# Mutating a nanobody against an anti-sigma factor antagonist

The target is an anti-sigma factor antagonist from Streptosporangiaceae, possibly a single domain of it.

Target: MRHQHLPGLSLIALAGEIDRTTSAQLADYVARVRRAGDHVVFDLTELRFLDSSGLRVLLMCAQACAAEGVQVHLAGARAAPARLLTTTGLGGHLPVHAEVEQAITAAVTQGG

Starting nanobody, numbered sequentially and serving as the first template: QVQLVESGGGLVQAGGSLRLSCAASGYIFGYQIIGWFRQAPGKEREGVAAMLSGSGNTLYADSVKGRFTISRDKGKNTVYLQMDSLKPEDTATYYCAALRLPTSPDDLDHWGQGTQVTVSS

Co-folded model of the target and the binder:
């Protein structure tokens, strides 16, 4: 897991597998690196696996962001993670973008 | 390869202005974010202002909104930060950076050497 603090936005890159055995580590990481008042972009480009426990962490982050008037965006999901997002209908609850730059653009034009 | 050189830093009184320049040599268009970051002693580096290369959209830290403006010369490899209404809290080393998206552990971001901005009260 990596992160970059852009102006007004926290970019969090996920890689490998997020499941029941790793979702607590993801939650701890997000809580440590997220800045209050920042939009959040999750870069899923290198994520190979995601299950419902990982989705729950992303949704809880979105709830925290919503309380602060900012949004969570998902970007770059492929293969199994992309299928999970489609199957669960999560794209109807969180903005999902094909590319990371698109997610950042959406965040800054919305938050203006 | 890309090299970034910052200039325009200095000592200024609170309420004053400075304009930072970042001259890039090499191919900078492969980088999706060009921006300014700063670091005060004992603090983490923070993003100040950035521009998305593709769309031209800008991002600003809340602490500088309305006071700082990022811009770029048309067709040029130079990025500017206009800093107005400077405060002592803006005292830091300012770095220009070029960042790739999506991120990869194997990609190196490019950072300038930094230019010092000191705002006296």
């Amino acid at each position: 897991m990596r992160h970059q603090h852009l102006p007004g936005l926290s970019l969090i890159a996920l890689a490998g597998e997020i499941d029941r055995t790793t979702s607590a580590q993801l939650a701890d990481y997000v809580a440590r690196v997220r800045r209050a008042g920042d939009h959040v972009v999750f870069d899923l480009t290198e994520l190979r696996f995601l299950d419902s426990s990982g989705l729950r962490v992303l949704l809880m982050c979105a709830q925290a962001c919503a309380a602060e008037g900012v949004q969570v965006h998902l970007a770059g999901a492929r293969a199994a993670p992309a299928r999970l997002l489609t199957t669960t209908g999560l794209g109807g609850h969180l903005p999902v973008h094909a590319e990371v730059e698109q997610a950042i653009t959406a965040a800054v034009t919305q938050g203006g | 390869q890309v090299q970034l050189v910052e200039s325009g830093g200095g000592l200024v009184q609170a309420g004053g202005s400075l304009r930072l320049s970042c001259a890039a040599s090499g191919y900078i268009f492969g980088y999706q974010i060009i921006g300014w970051f700063r670091q005060a002693p004992g603090k983490e580096r923070e993003g100040v202002a950035a521009m998305l290369s593709g769309s031209g959209n800008t991002l600003y830290a809340d602490s500088v909104k309305g006071r700082f403006t990022i811009s770029r010369d048309k067709g040029k490899n130079t990025v500017y930060l206009q800093m107005d209404s400077l405060k002592p809290e803006d005292t830091a080393t300012y770095y220009c950076a070029a960042l790739r998206l999506p991120t990869s552990p194997d990609d190196l971001d490019h950072w300038g050497q930094g230019t010092q901005v000191t705002v006296s009260s």

Every structure and binding outcome here comes from computation, not measurement.

## Mutant 1

In CDR3, L101 packs against target V100, E101 and I104, and P105 against target R2. What do L101R and P105A do?

They are predicted to weaken binding. R101 finds no stable partner, and A105 only grazes target R2. A charged side chain probably suits the largely nonpolar helix patch poorly.

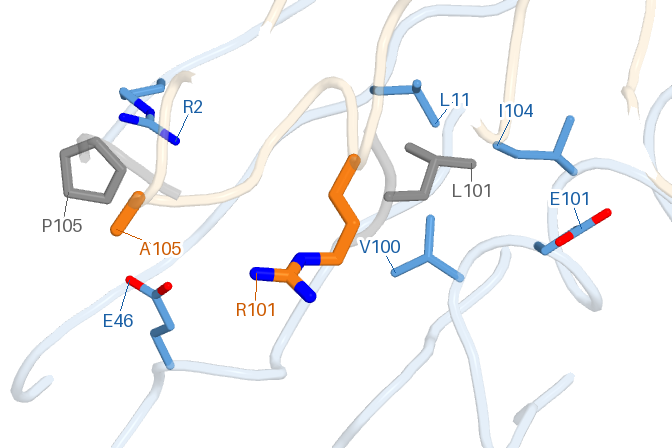
L101R and P105A near target R2, V100, E101 and I104, with old side chains gray, new ones orange and target residues blue. These views use one predicted model apiece and draw its polar contacts as dashes; the text follows the consensus of the predictions, so the two can differ.

## Mutant 2

In CDR2, A50 rests on target P7, S53 and G54 brush target E101, and T58 brushes target V108. How do A50R, S53Q, G54V and T58R fare?

Predicted binding weakens sharply. No reliable complex emerges. Arginine may overcrowd position 50, though any of the mutations could contribute.

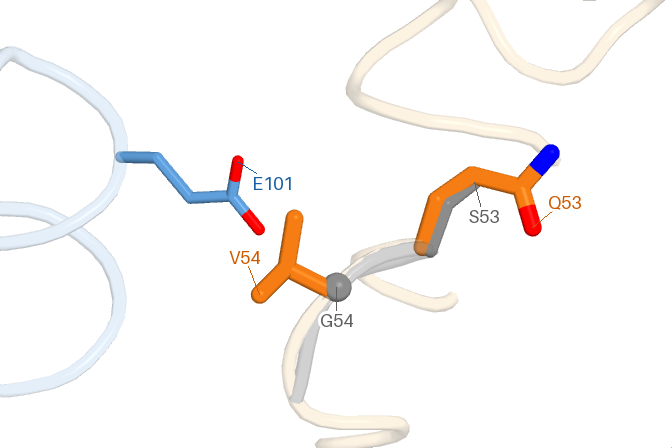
G54V and S53Q beside target E101, overlaid on the template's pose.

## Mutant 3

What if A50Y replaces the methyl group on target P7, while G54N adds an amide near target E101?

The pair is predicted to weaken binding greatly. The placement is uncertain. Both failed substitutions at 50 are bulky, suggesting limited room, though neither is tested alone.

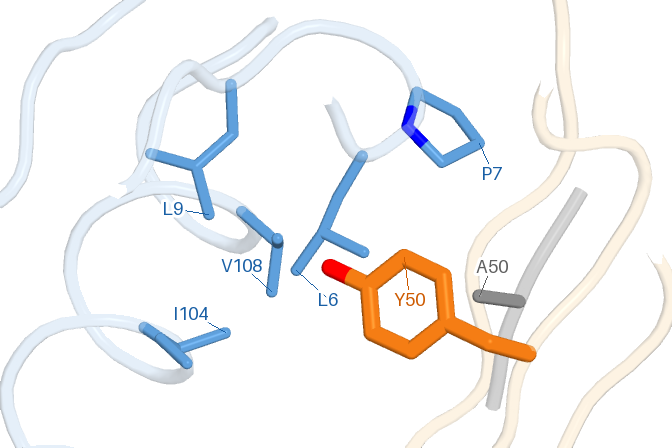
A50Y among target L6, P7, L9, I104 and V108.

## Mutant 4

I33 in CDR1 packs on target L6. What follows from I33W?

A large loss of binding is predicted. W33 touches target L6 and I104, but the nanobody's L101 loses target E101 and I104. The indole probably displaces neighboring packing.

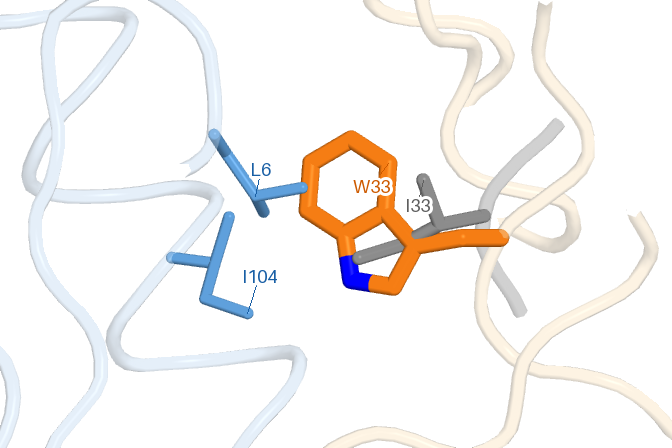
I33W beside target L6 and I104.

## Mutant 5

L52 in CDR2 lies against target I104 and T105. Does L52V matter?

Predicted binding hardly changes. V52 packs on target E101 instead, suggesting that this spot tolerates a shorter hydrophobic side chain.

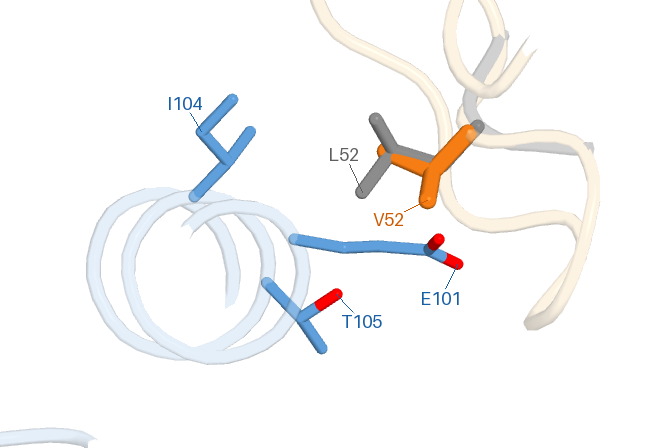
L52V with target E101, I104 and T105.

## Mutant 6

L101 covers target V100, E101 and I104, while S104 skims target R2 and E46. What about L101F with S104G?

Binding is predicted to stay about level. F101 packs on target L11, V100 and I104, apparently preserving the hydrophobic fit. G104 gains a backbone hydrogen bond to target R2, while T103 loses its bonds there.

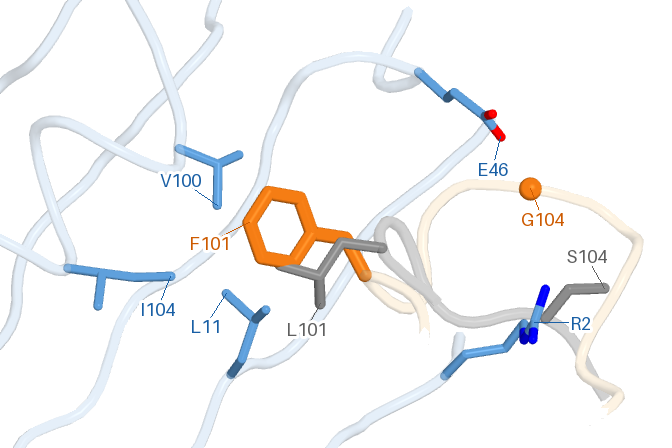
L101F and S104G near target R2, L11, V100 and I104, with the template overlaid on the new pose.

## Mutant 7

I33 contacts target L6, and T58 lightly touches target V108. How does the nanobody respond to I33K and T58N?

These are predicted to weaken binding severely. No dependable pose results. Burying lysine's charge against leucine is a plausible cause.

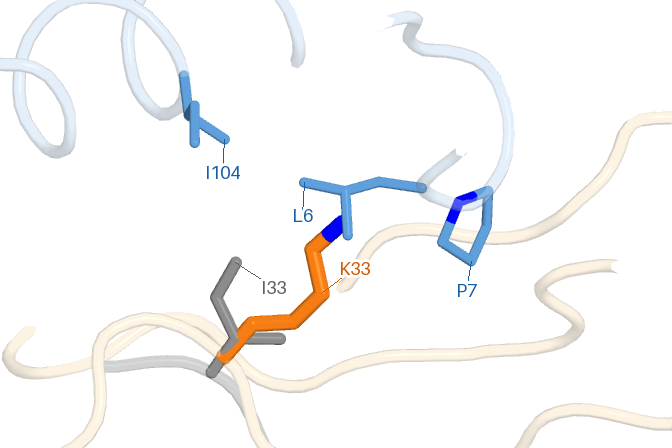
I33K near target L6, P7 and I104, overlaid on the template's pose.

## Mutant 8

In CDR2, S55 grazes target E101 and T105, and L59 packs on target P7 and V108. What happens with S55G and L59G?

Predicted binding falls steeply. The complex cannot be modelled reliably. Removing leucine likely strips away hydrophobic packing, and the glycines may loosen the loop.

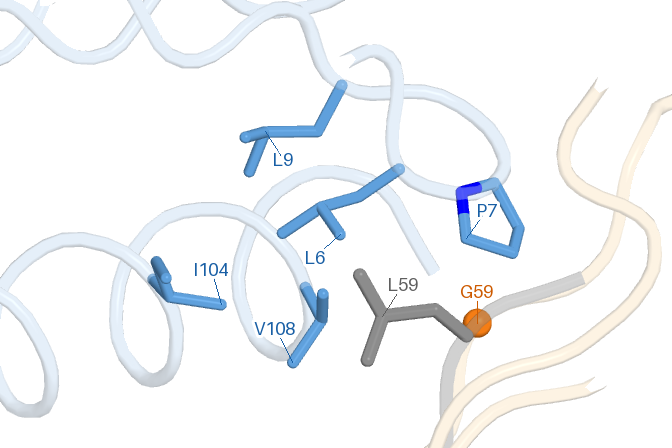
L59G near target L6, P7, I104 and V108, overlaid on the template's pose.

## Mutant 9

Q32 and G54 meet target E101, L101 lies on that same helix, and D109 brushes target Q4. What do Q32S, G54H, L101V and D109L yield?

They leave predicted binding essentially unchanged. V101 keeps leucine's partners, again suggesting that nonpolar character matters more than size. L109 packs on target Q4, while S32 and H54 only skim target E101.

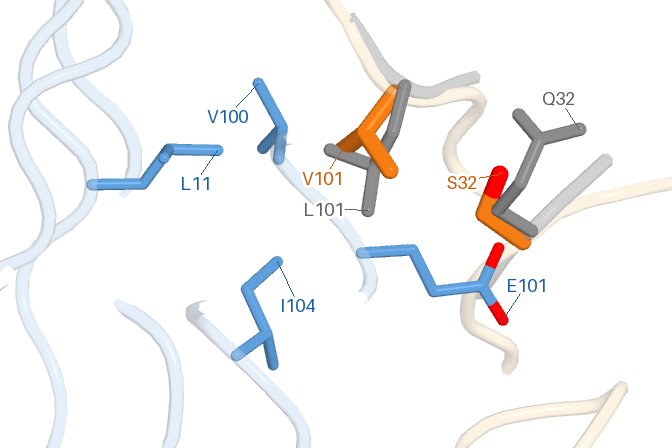
L101V and Q32S with target L11, V100, E101 and I104.

## Mutant 10

G54 sits at the fringe of target E101, and P102 in CDR3 packs on target T45. What is the effect of G54R and P102L?

Together they are predicted to strengthen binding, and this mutant becomes the template. R54 forms a salt bridge with target E99 and packs on target E101. L102 spreads across target strand residues R2, H3, Q4, L11 and A13, and R100 gains a backbone hydrogen bond to target Q4. Charge pairing and broader packing may both help.

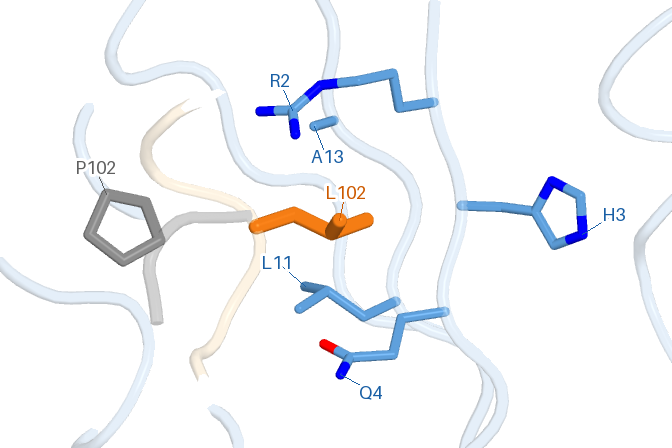
P102L against target R2, H3, Q4, L11 and A13, with the previous template overlaid on the new pose.

## Mutant 11

R54 pairs with target E99, N57 hydrogen-bonds to target T105, L59 covers target L6, P7, I104 and V108, and L99 grazes target Q4. How do R54K, N57A, L59F and L99F compare?

Weaker binding is predicted. F59 keeps its partners and F99 packs on target Q4 and L6, but the salt bridge at 54 and hydrogen bond at 57 disappear. Those polar losses may outweigh the aromatic packing.

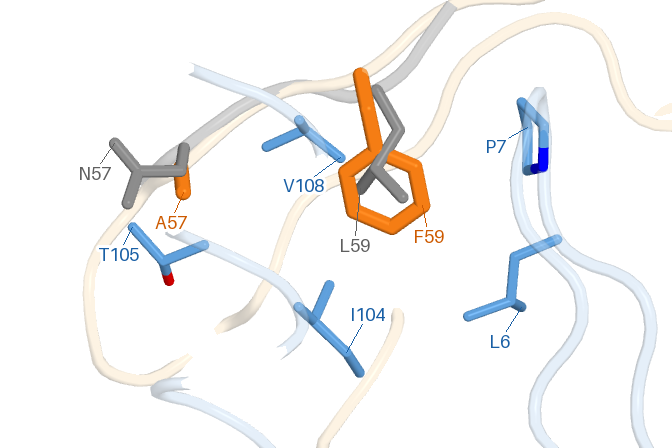
L59F and N57A with target L6, P7, I104, T105 and V108.

## Mutant 12

L102 lies across the target's strands, and S104 brushes target R2. What comes of L102E and S104D?

The change is predicted to weaken binding. Neither acid holds a steady contact, and R100 loses its bond to target Q4. A carboxylate probably fits poorly against target L11 and A13.

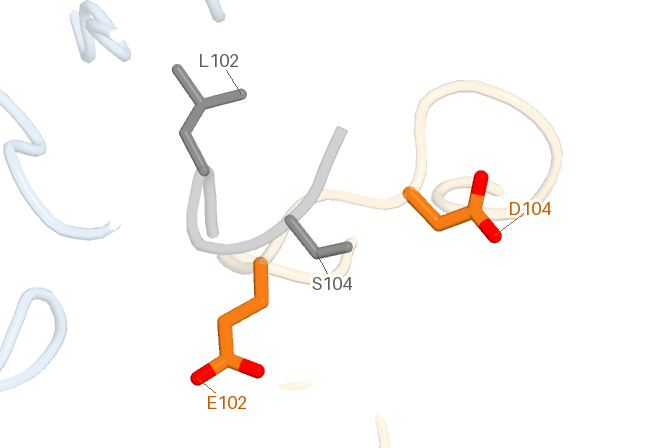
L102E and S104D, with the template overlaid on the new pose and no target residue close enough to draw.

## Mutant 13

I33 touches target L6, L52 target E101 and I104, and L102 the strands; P105 now has no steady partner. What about I33V, L52S, L102I and P105A?

Binding is predicted to weaken drastically. No trustworthy pose is found. Serine may remove needed hydrophobic cover at 52, but the effects cannot be separated.

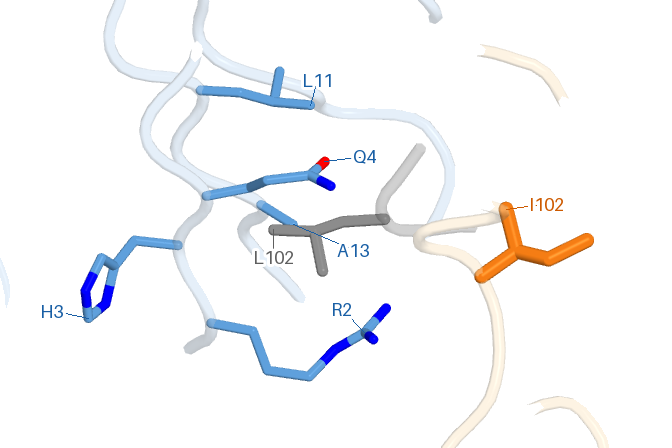
L102I near target R2, H3, Q4, L11 and A13, overlaid on the template's pose.

## Mutant 14

With L102 on the strands and T103 skimming target R2, what do L102V and T103S change?

Predicted binding holds roughly steady. V102 merely brushes target D43, while S103 makes a backbone hydrogen bond to target R2. That bond may compensate, though the contacts do not fully explain the tolerance.

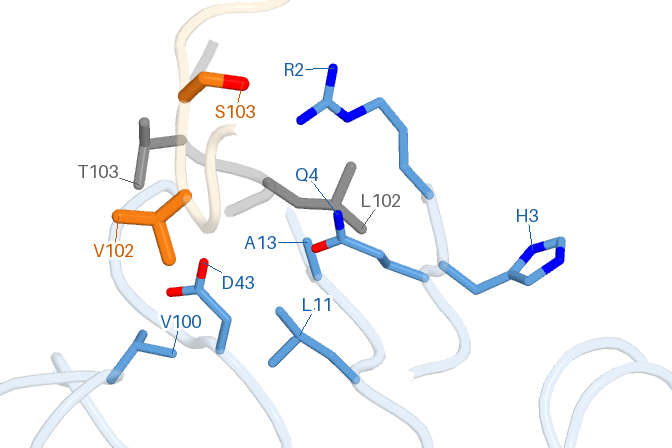
L102V and T103S near target R2, Q4, L11, A13 and D43.

## Mutant 15

T58 grazes target V108, and L102 covers the strand surface around target L11. How do T58S and L102T perform?

The prediction is for weaker binding. S58 stays peripheral, and T102 only skims target E46. Threonine resembles valine in shape, so its polarity, or the absence of T103S, may explain the difference.

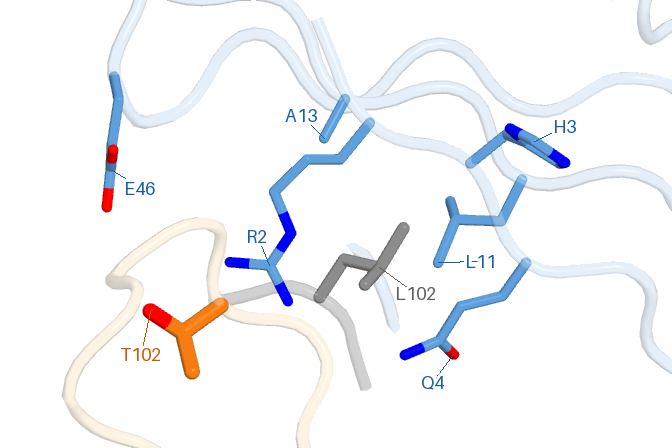
L102T with target R2, H3, Q4, L11, A13 and E46.

## Mutant 16

N57 in CDR2 hydrogen-bonds to target T105. What does N57T do?

It is predicted to strengthen binding and is carried into the template. T57 keeps the hydrogen bond and also packs on target T105. Its hydroxyl and methyl groups likely let it do both.

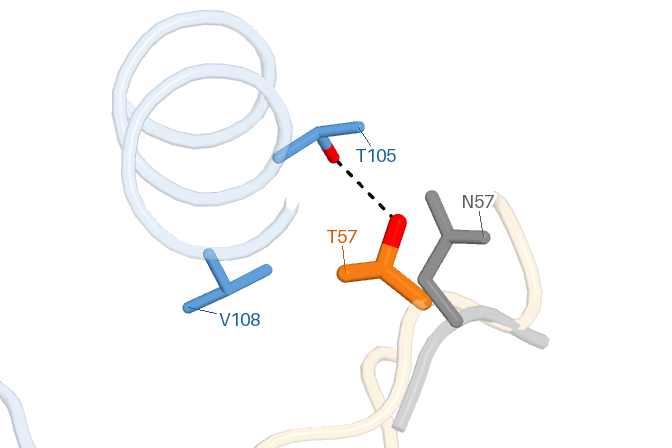
N57T beside target T105 and V108.

## Mutant 17

I33 packs on target L6, S53 has no steady partner, T58 brushes target V108, and R100's backbone bonds to target Q4. What results from I33V, S53T, T58L and R100N?

Predicted binding strengthens, and all four mutations join the template. V33 only grazes target L6, while the others keep their previous roles. Q32 gains a hydrogen bond to target E101, and R54 trades its salt bridge with target E99 for one with E101. The benefit may be indirect, and no single mutation can be credited.

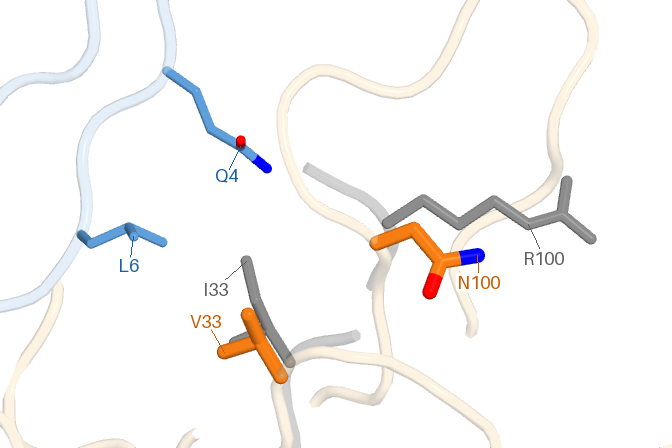
R100N and I33V with target Q4 and L6.

## Mutant 18

V33, L99 and T103 lightly touch target L6, Q4 and R2, respectively. L102 packs on the strands, with backbone hydrogen bonds to target R2 and Q4. What do V33I, L99S, L102T and T103E bring?

They are predicted to weaken binding. I33 regains packing on target L6, but S99 and E103 remain marginal and T102 has no stable contact. Threonine again seems a poor substitute at 102.

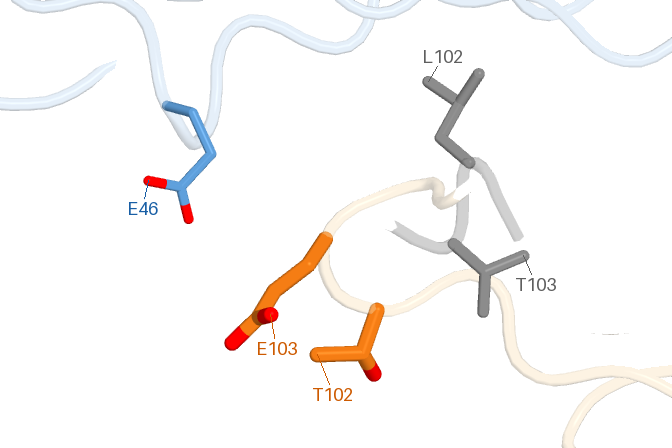
L102T and T103E near target E46, with the template overlaid on the new pose.

## What the target asks of a binder

Mutant 17 is the best design, predicted to bind far more strongly than the starting nanobody. It carries I33V, S53T, G54R, N57T, T58L, R100N and P102L.

Final sequence: QVQLVESGGGLVQAGGSLRLSCAASGYIFGYQVIGWFRQAPGKEREGVAAMLTRSGTLLYADSVKGRFTISRDKGKNTVYLQMDSLKPEDTATYYCAALNLLTSPDDLDHWGQGTQVTVSS

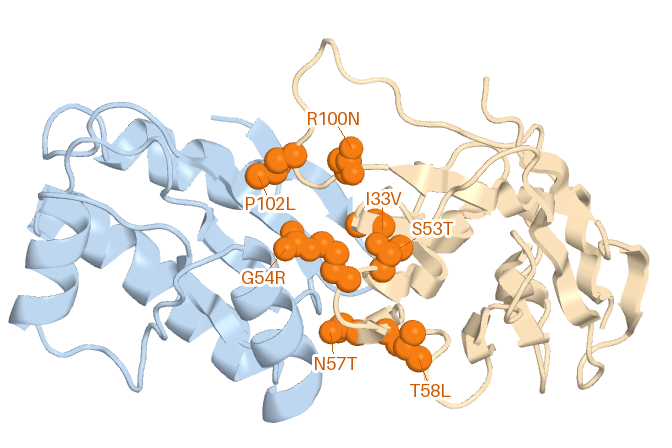
The final complex, with the target pale blue, the nanobody pale orange and side chains that differ from the start as orange spheres.

The predictions favor hydrophobic cover across the target's strands, loop and helix. Nanobody L102 packs on target L11 and A13 while its backbone bonds to target R2 and Q4; valine is tolerated there alongside T103S. Position 101 accepts leucine, valine or phenylalanine against target I104, and position 52 accepts leucine or valine. L59 spans target L6, P7, I104 and V108, with small A50 also on target P7.

Around this core, the favored polar contacts are R54 and Q32 with target E101, T57 with target T105, the backbone at 100 with target Q4, and framework E44 with target R35.

The predictions disfavor tryptophan at 33. With less certainty, since other mutations accompany them, they also argue against lysine at 33, bulk at 50, serine at 52, glycine at 59, arginine at 101, and glutamate or threonine at 102.